Target, a phage glycosyltransferase from Gammaproteobacteria (possibly one domain of it): MKISLIVPVFNEEEAVPIFYKAVREFNELKQHEVEIVFINDGSKDATESIINALAVSDPARHTIVIYS

Starting nanobody binder, numbered sequentially along the chain: QVQLVESGGGVVQPGRSLRLSCAASGSGVSIIIMGWYRQAPGKQRELVASILVAQGLTNYADSVKGRFTISRDNSKNTMYLQMNSLKPEDTAVYYCYAFVSWRDSSGRTRYDRYWGQGTQVTVSS

All structures and binding outcomes here are computed predictions, not measurements.

## Candidate 1

Q: Is it true that L57I, N59Q, F99L and R113D together weaken predicted binding relative to the parent, the best design so far?

A: No, they strengthen it. In CDR2, I57 keeps target E28 and trades H32 for L29. Q59 still lies against target F26 and adds a hydrogen bond to the N27 backbone, perhaps through its longer reach. In CDR3, L99 keeps target F19 but gives up A15 and I18, while D113 meets I18 as arginine did.

Elsewhere, binder I32 gains target F19, binder I33 gains A22 and V23, and binder T109 loses its packing on P8. No single edit can take the credit, and all four pass into the new parent.

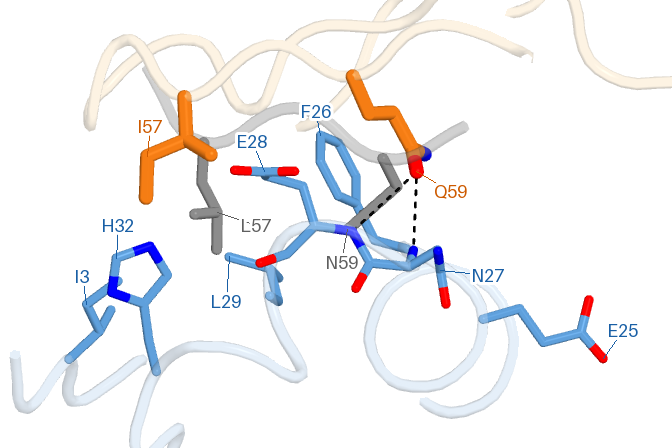
L57I and N59Q near target F26, N27, E28 and L29, with old side chains gray, new ones orange and target residues blue. In every panel, a dashed line is a polar contact in that particular model; the discussion ignores those that don't recur across predictions.

## Candidate 2

Q: Is predicted binding lower or higher after R110N?

A: Lower. In CDR3, R110 forms a salt bridge with target E12 and a hydrogen bond to the F10 backbone. The shorter, neutral asparagine touches E12 but makes neither bond, which probably explains the decline. Binder I33 also loses target V23.

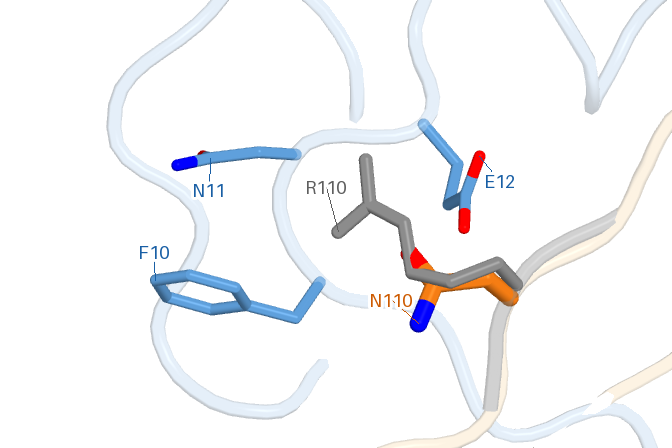
R110N beside target F10, N11 and E12.

## Candidate 3

Q: Do Q59N, R110T, Y111H and D112E improve predicted binding over the parent?

A: No, it declines sharply, and no reliable pose emerges. Threonine cannot keep R110's salt bridge. The edits also replace Y111, which sits against target V7, E12 and F19 and hydrogen-bonds to the P8 backbone. These changes seem likelier causes than restoring the original N59 or altering D112, which only grazes target I18.

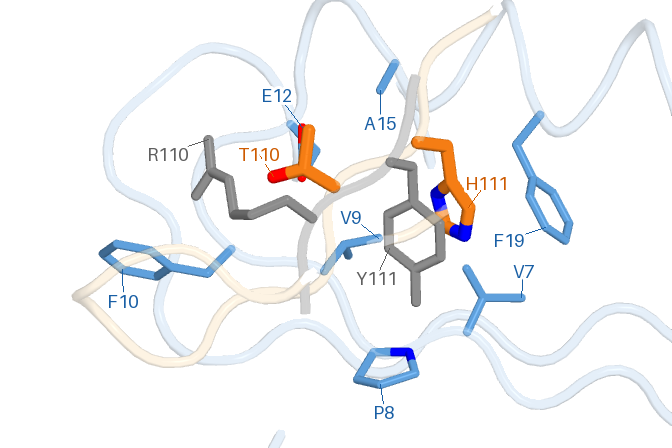
Y111H and R110T overlaid on the parent's pose, near target P8, F10 and E12.

## Candidate 4

Q: In a word or two, what is the predicted effect of L99V, R108K, R110L and Y111K on binding?

A: Steep decline. The parent's residues here engage target V7, P8, F10, E12 and F19, and R108 forms a salt bridge with D41. The variant docks differently, with V99 on target S49 and the other three around K44 to A46. Changing so many CDR3 contacts probably undermines the original site.

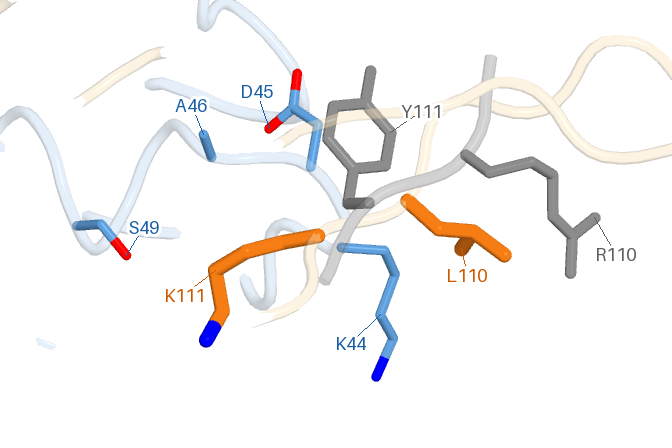
Y111K and R110L near target K44, D45 and A46, with the parent laid onto the variant's pose.

## Candidate 5

Q: Is the Q55L variant expected to bind less well than the parent?

A: Yes, far less well, with no dependable pose. Q55 in CDR2 rests against target I3, so a hydrophobic leucine might seem a natural partner. That one contact does not explain the result.

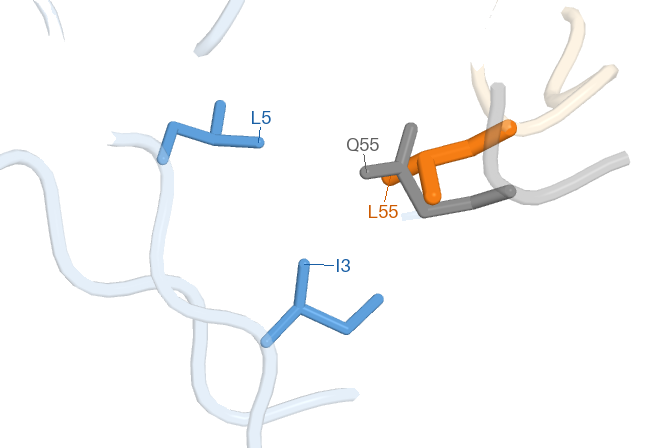
Q55L beside target I3 and L5.

## Candidate 6

Q: Does Y97Q make a better, worse or equivalent predicted binder?

A: A much worse one. Y97, at the base of CDR3, only brushes target I18 and A22, and glutamine still brushes I18. The losses appear in CDR1, where I32 leaves target F19 and I33 leaves V23 and F26, although binder T109 regains P8. The aromatic ring may help position the binder's loops.

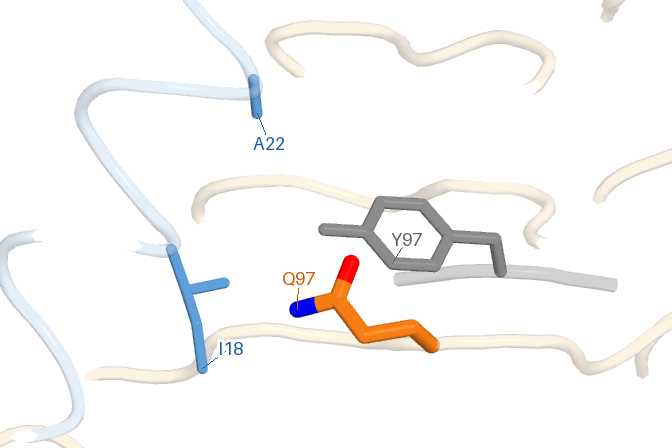
Y97Q near target I18 and A22.

## Candidate 7

Q: Is it true that I57T weakens predicted binding?

A: Yes, greatly, and the complex cannot be placed with confidence. I57 lies against target E28 and L29. Threonine keeps the branched shape but is smaller and more polar, suggesting that this spot needs hydrophobic bulk.

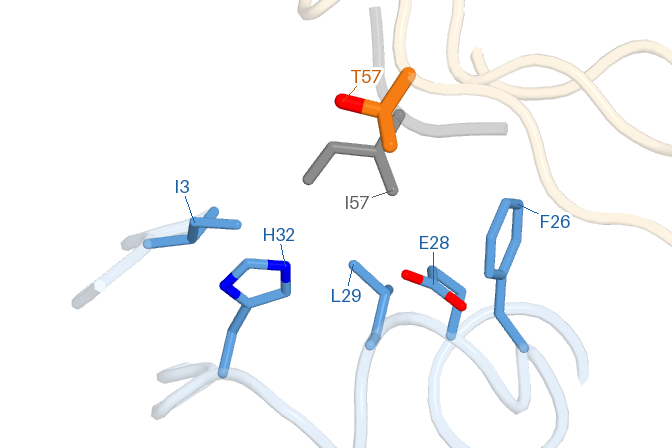
I57T overlaid on the parent's pose, near target E28 and L29.

## Candidate 8

Q: Is predicted binding lower or higher after T109H?

A: Higher. T109 in CDR3 only skims target P8 and E12, whereas histidine settles against P8. Flat rings often pack well on proline, which may account for the gain. This candidate becomes the parent.

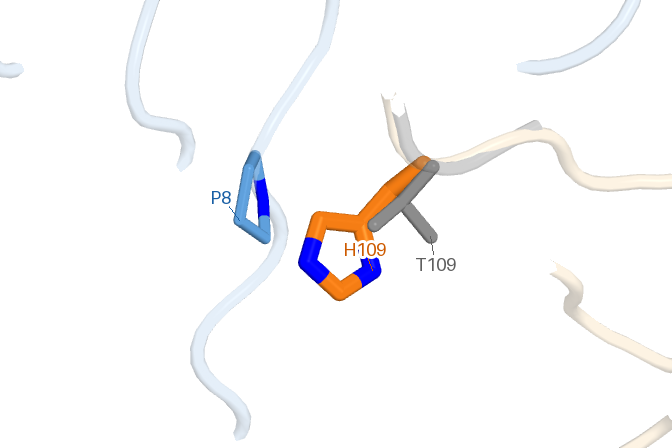
T109H beside target P8.

## Candidate 9

Q: Do I32P, T58N, R108I and Y111P improve predicted binding?

A: No, it falls steeply, leaving no trustworthy pose. In the parent, I32 meets target F19, R108 meets F10, and T58 hardly reaches F26 and E28. Proline at 111 removes both the tyrosine side chain and the backbone NH, endangering the hydrogen bonds to target P8 and E12. Either proline could also distort its loop.

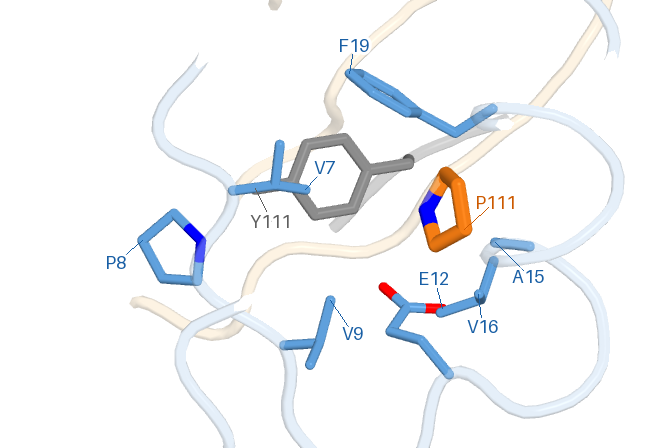
Y111P overlaid on the parent's pose, near target V7, P8, E12 and F19.

## Candidate 10

Q: Briefly, what is the predicted binding consequence of L52V, R108N, H109V and R110Y?

A: A large decline, without a convincing pose. Valine shortens the CDR2 side chain that reaches target F26 and L29. The other edits replace the CDR3 partners of target F10, P8 and E12, removing the salt bridge. Any of these could contribute.

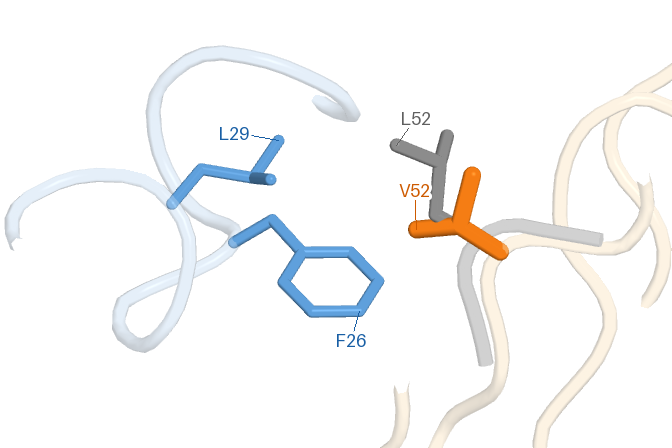
L52V overlaid on the parent's pose, near target F26 and L29.

## Candidate 11

Q: With I32T, I33L, Q59E and Y111H, is the binder expected to bind less well than the parent?

A: Yes, much less well, and in a different pose. T32 and L33 leave the target's F19 to F26 stretch for S49 and A53. E59 loses the bond to target N27, and H111 hydrogen-bonds to N52 instead of P8. Disturbing all three loops probably removes too many anchors.

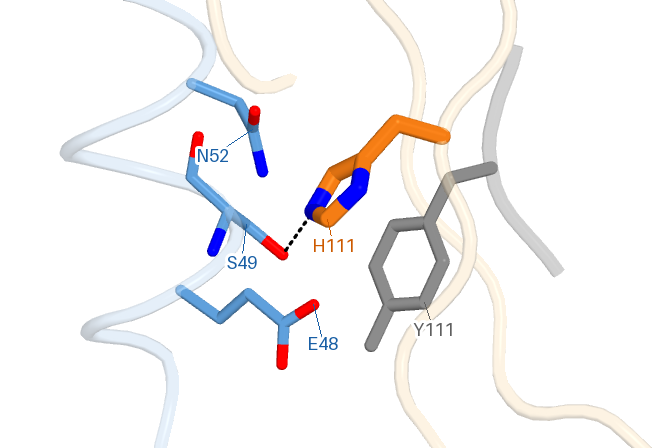
Y111H near target E48, S49 and N52, with the parent laid onto the variant's pose.

## Candidate 12

Q: Does Q55I make a better, worse or equivalent predicted binder?

A: A far worse one, with no reliable placement. Isoleucine fares like leucine opposite target I3. Glutamine's polarity or unbranched shape may matter, though its contacts do not show why.

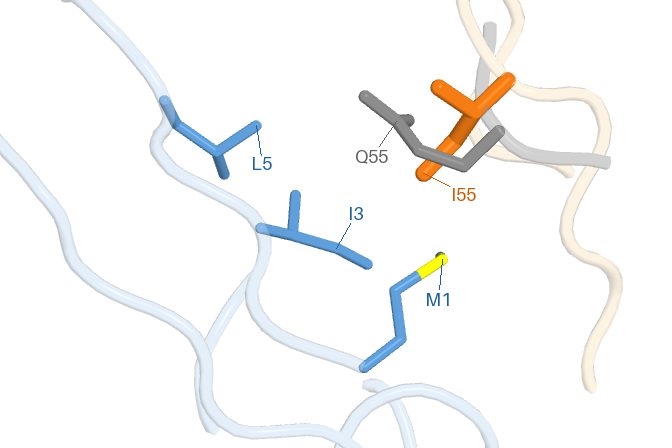
Q55I beside target M1, I3 and L5.

## Candidate 13

Q: Is it true that T58H, Q59F, R108K and R110K weaken predicted binding?

A: Yes, severely, and no credible pose results. T58 has little contact to lose, but phenylalanine cannot make Q59's hydrogen bond to target N27. The lysines keep their charge near target F10 and E12, yet lack arginine's flat, hydrogen-bonding tip. The effects cannot be separated.

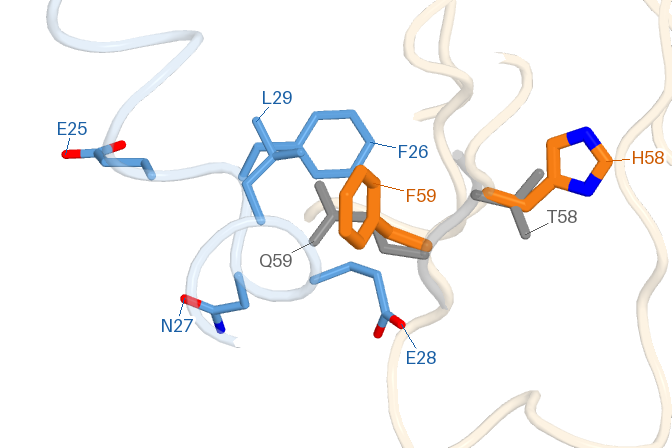
Q59F and T58H overlaid on the parent's pose, near target F26, N27 and E28.

## Candidate 14

Q: Is predicted binding lower or higher after I33A, L99M, H109W and D113N?

A: Much lower, with the pose left uncertain. Alanine removes most of the side chain that covers target A22, V23 and F26, a plausible cause. The binder's partners for target F19, P8 and I18 change too, so tryptophan on P8 is not tested alone.

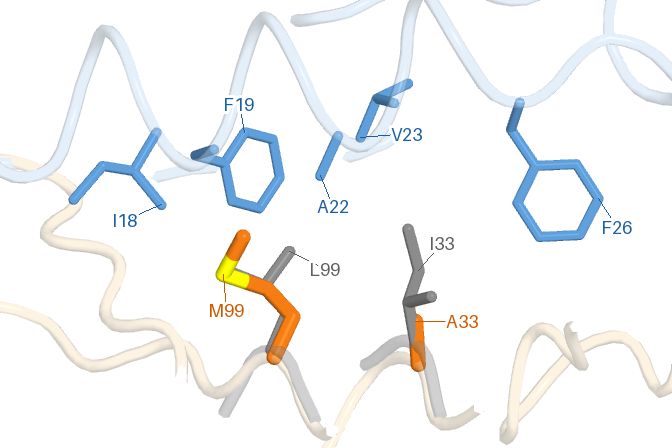
L99M and I33A overlaid on the parent's pose, near target F19, A22, V23 and F26.

## Candidate 15

Q: Do I57M, L99I, R108K and D112S improve predicted binding?

A: No, it drops heavily, with no dependable pose. D112 scarcely meets the target, and the other edits preserve hydrophobicity or charge. Side-chain shape may therefore matter against target L29, F19 or F10.

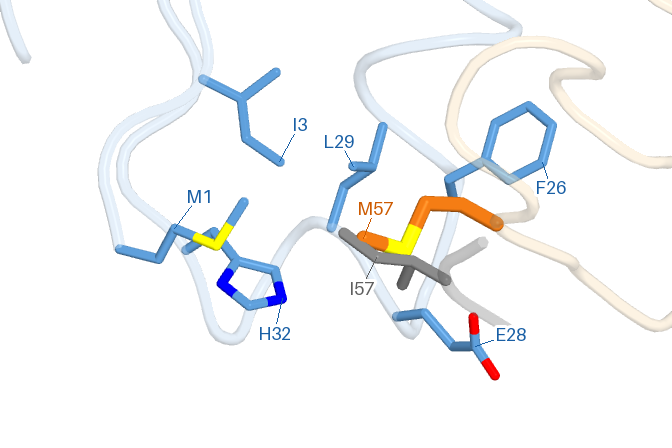
I57M near target F26, E28 and L29.

## Candidate 16

Q: In a word or two, what does S50Y do to predicted binding?

A: Severe decline. No well-defined pose remains. S50 in CDR2 sits just at the edge of target F26, which binder I33, L52 and Q59 already cover. A tyrosine probably crowds that space.

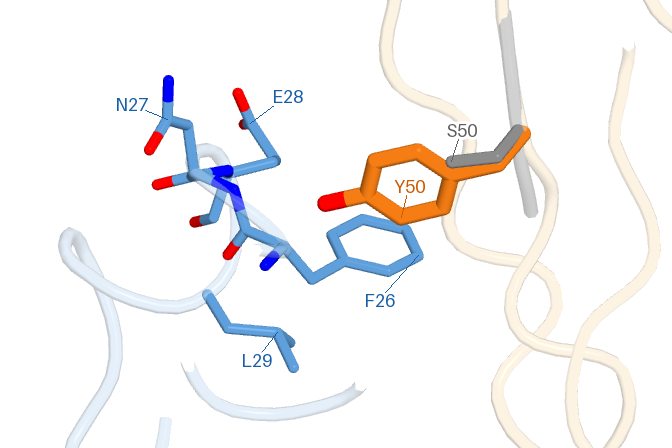
S50Y overlaid on the parent's pose, near target F26 and L29.

## Candidate 17

Q: Is the variant with I57P, Q59N, W102Y and D113V expected to bind less well than the parent?

A: Yes, far less well, and its placement is unreliable. Proline may bend CDR2 away from target E28 and L29, while N59 lacked the N27 bond in the starting design. D113V alters the contact with target I18, and W102 has no consistent contact. No one cause is isolated.

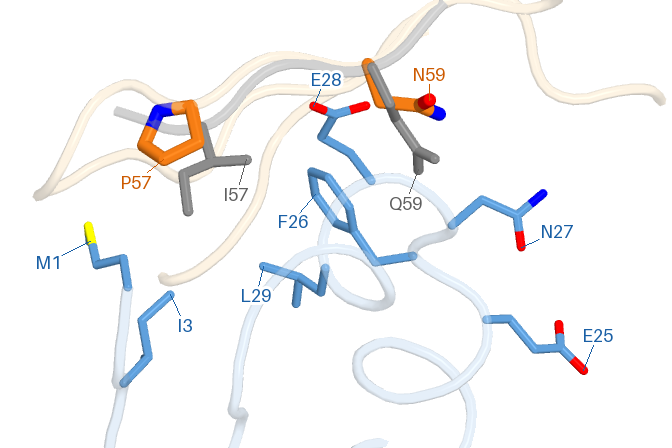
I57P and Q59N overlaid on the parent's pose, near target F26, N27, E28 and L29.

## Candidate 18

Q: Does R108S make a better, worse or equivalent predicted binder?

A: A worse one. R108 lies against target F10, which the short serine hardly reaches. Binder R110 gains packing on target E12, but apparently not enough to make up for losing arginine's broad contact with the ring.

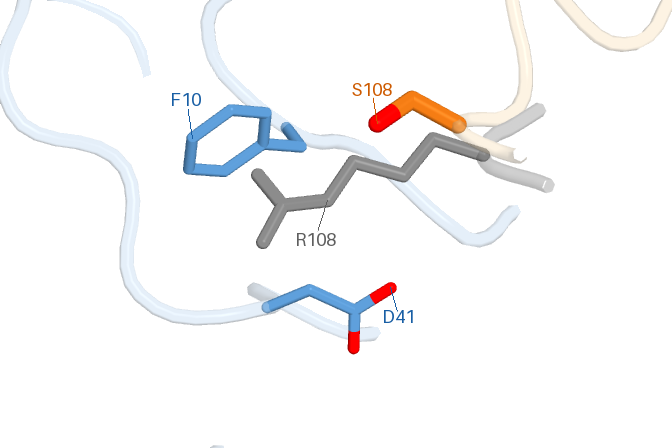
R108S near target F10 and D41.

## Candidate 19

Q: Is it true that Y111F weakens predicted binding?

A: Yes, drastically, and no confident placement is found. Phenylalanine keeps the ring that meets target V7, E12 and F19 and lacks only the hydroxyl. This suggests that tyrosine's hydrogen bond to the target's P8 backbone is a key anchor.

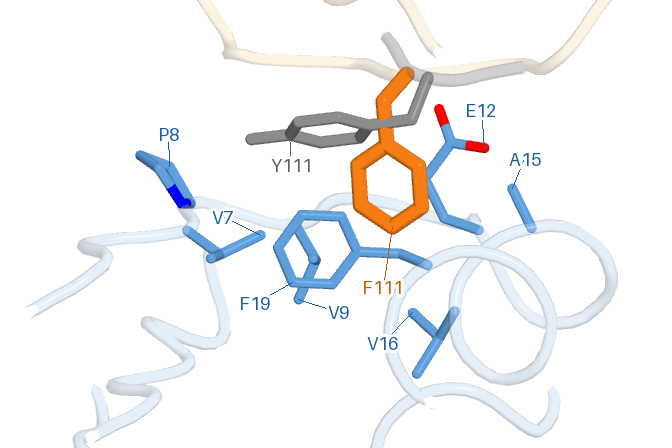
Y111F near target V7, P8, E12 and F19.

## What the predictions favor

The best design is candidate 8, carrying L57I, N59Q, F99L, T109H and R113D: QVQLVESGGGVVQPGRSLRLSCAASGSGVSIIIMGWYRQAPGKQRELVASILVAQGITQYADSVKGRFTISRDNSKNTMYLQMNSLKPEDTAVYYCYALVSWRDSSGRHRYDDYWGQGTQVTVSS

It is predicted to bind far better than the starting design, with moderate confidence in the modelled interface.

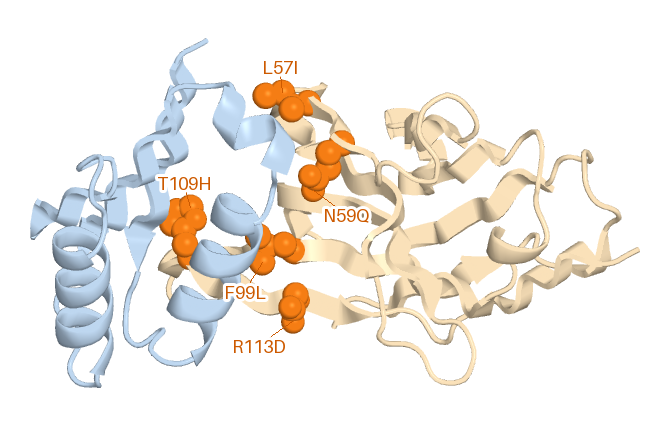
The final complex, with the target pale blue, the binder pale orange and side chains changed from the start as orange spheres.

Along the target's V7 to E12 stretch, the predictions favor a CDR3 that combines packing with specific polar bonds. That means tyrosine at 111 for the P8 backbone, arginine at 110 for E12 and the F10 backbone, histidine at 109 against P8, and a long arginine at 108 against F10.

From target F19 to L29, they favor aliphatic side chains at binder positions 32, 33, 52, 57 and 99, with Q59 bonding to the target's N27 backbone. Support for most of these comes from contacts and combined edits, as it does for D113 against target I18. Single edits support keeping I57, Q55, Y97 and a small residue at 50.

The predictions disfavor removing Y111's hydroxyl, shortening either arginine, placing threonine at 57, putting leucine or isoleucine at 55, and crowding position 50. Even lightly touching residues such as Y97 deserve care, since they may support the contacts around them.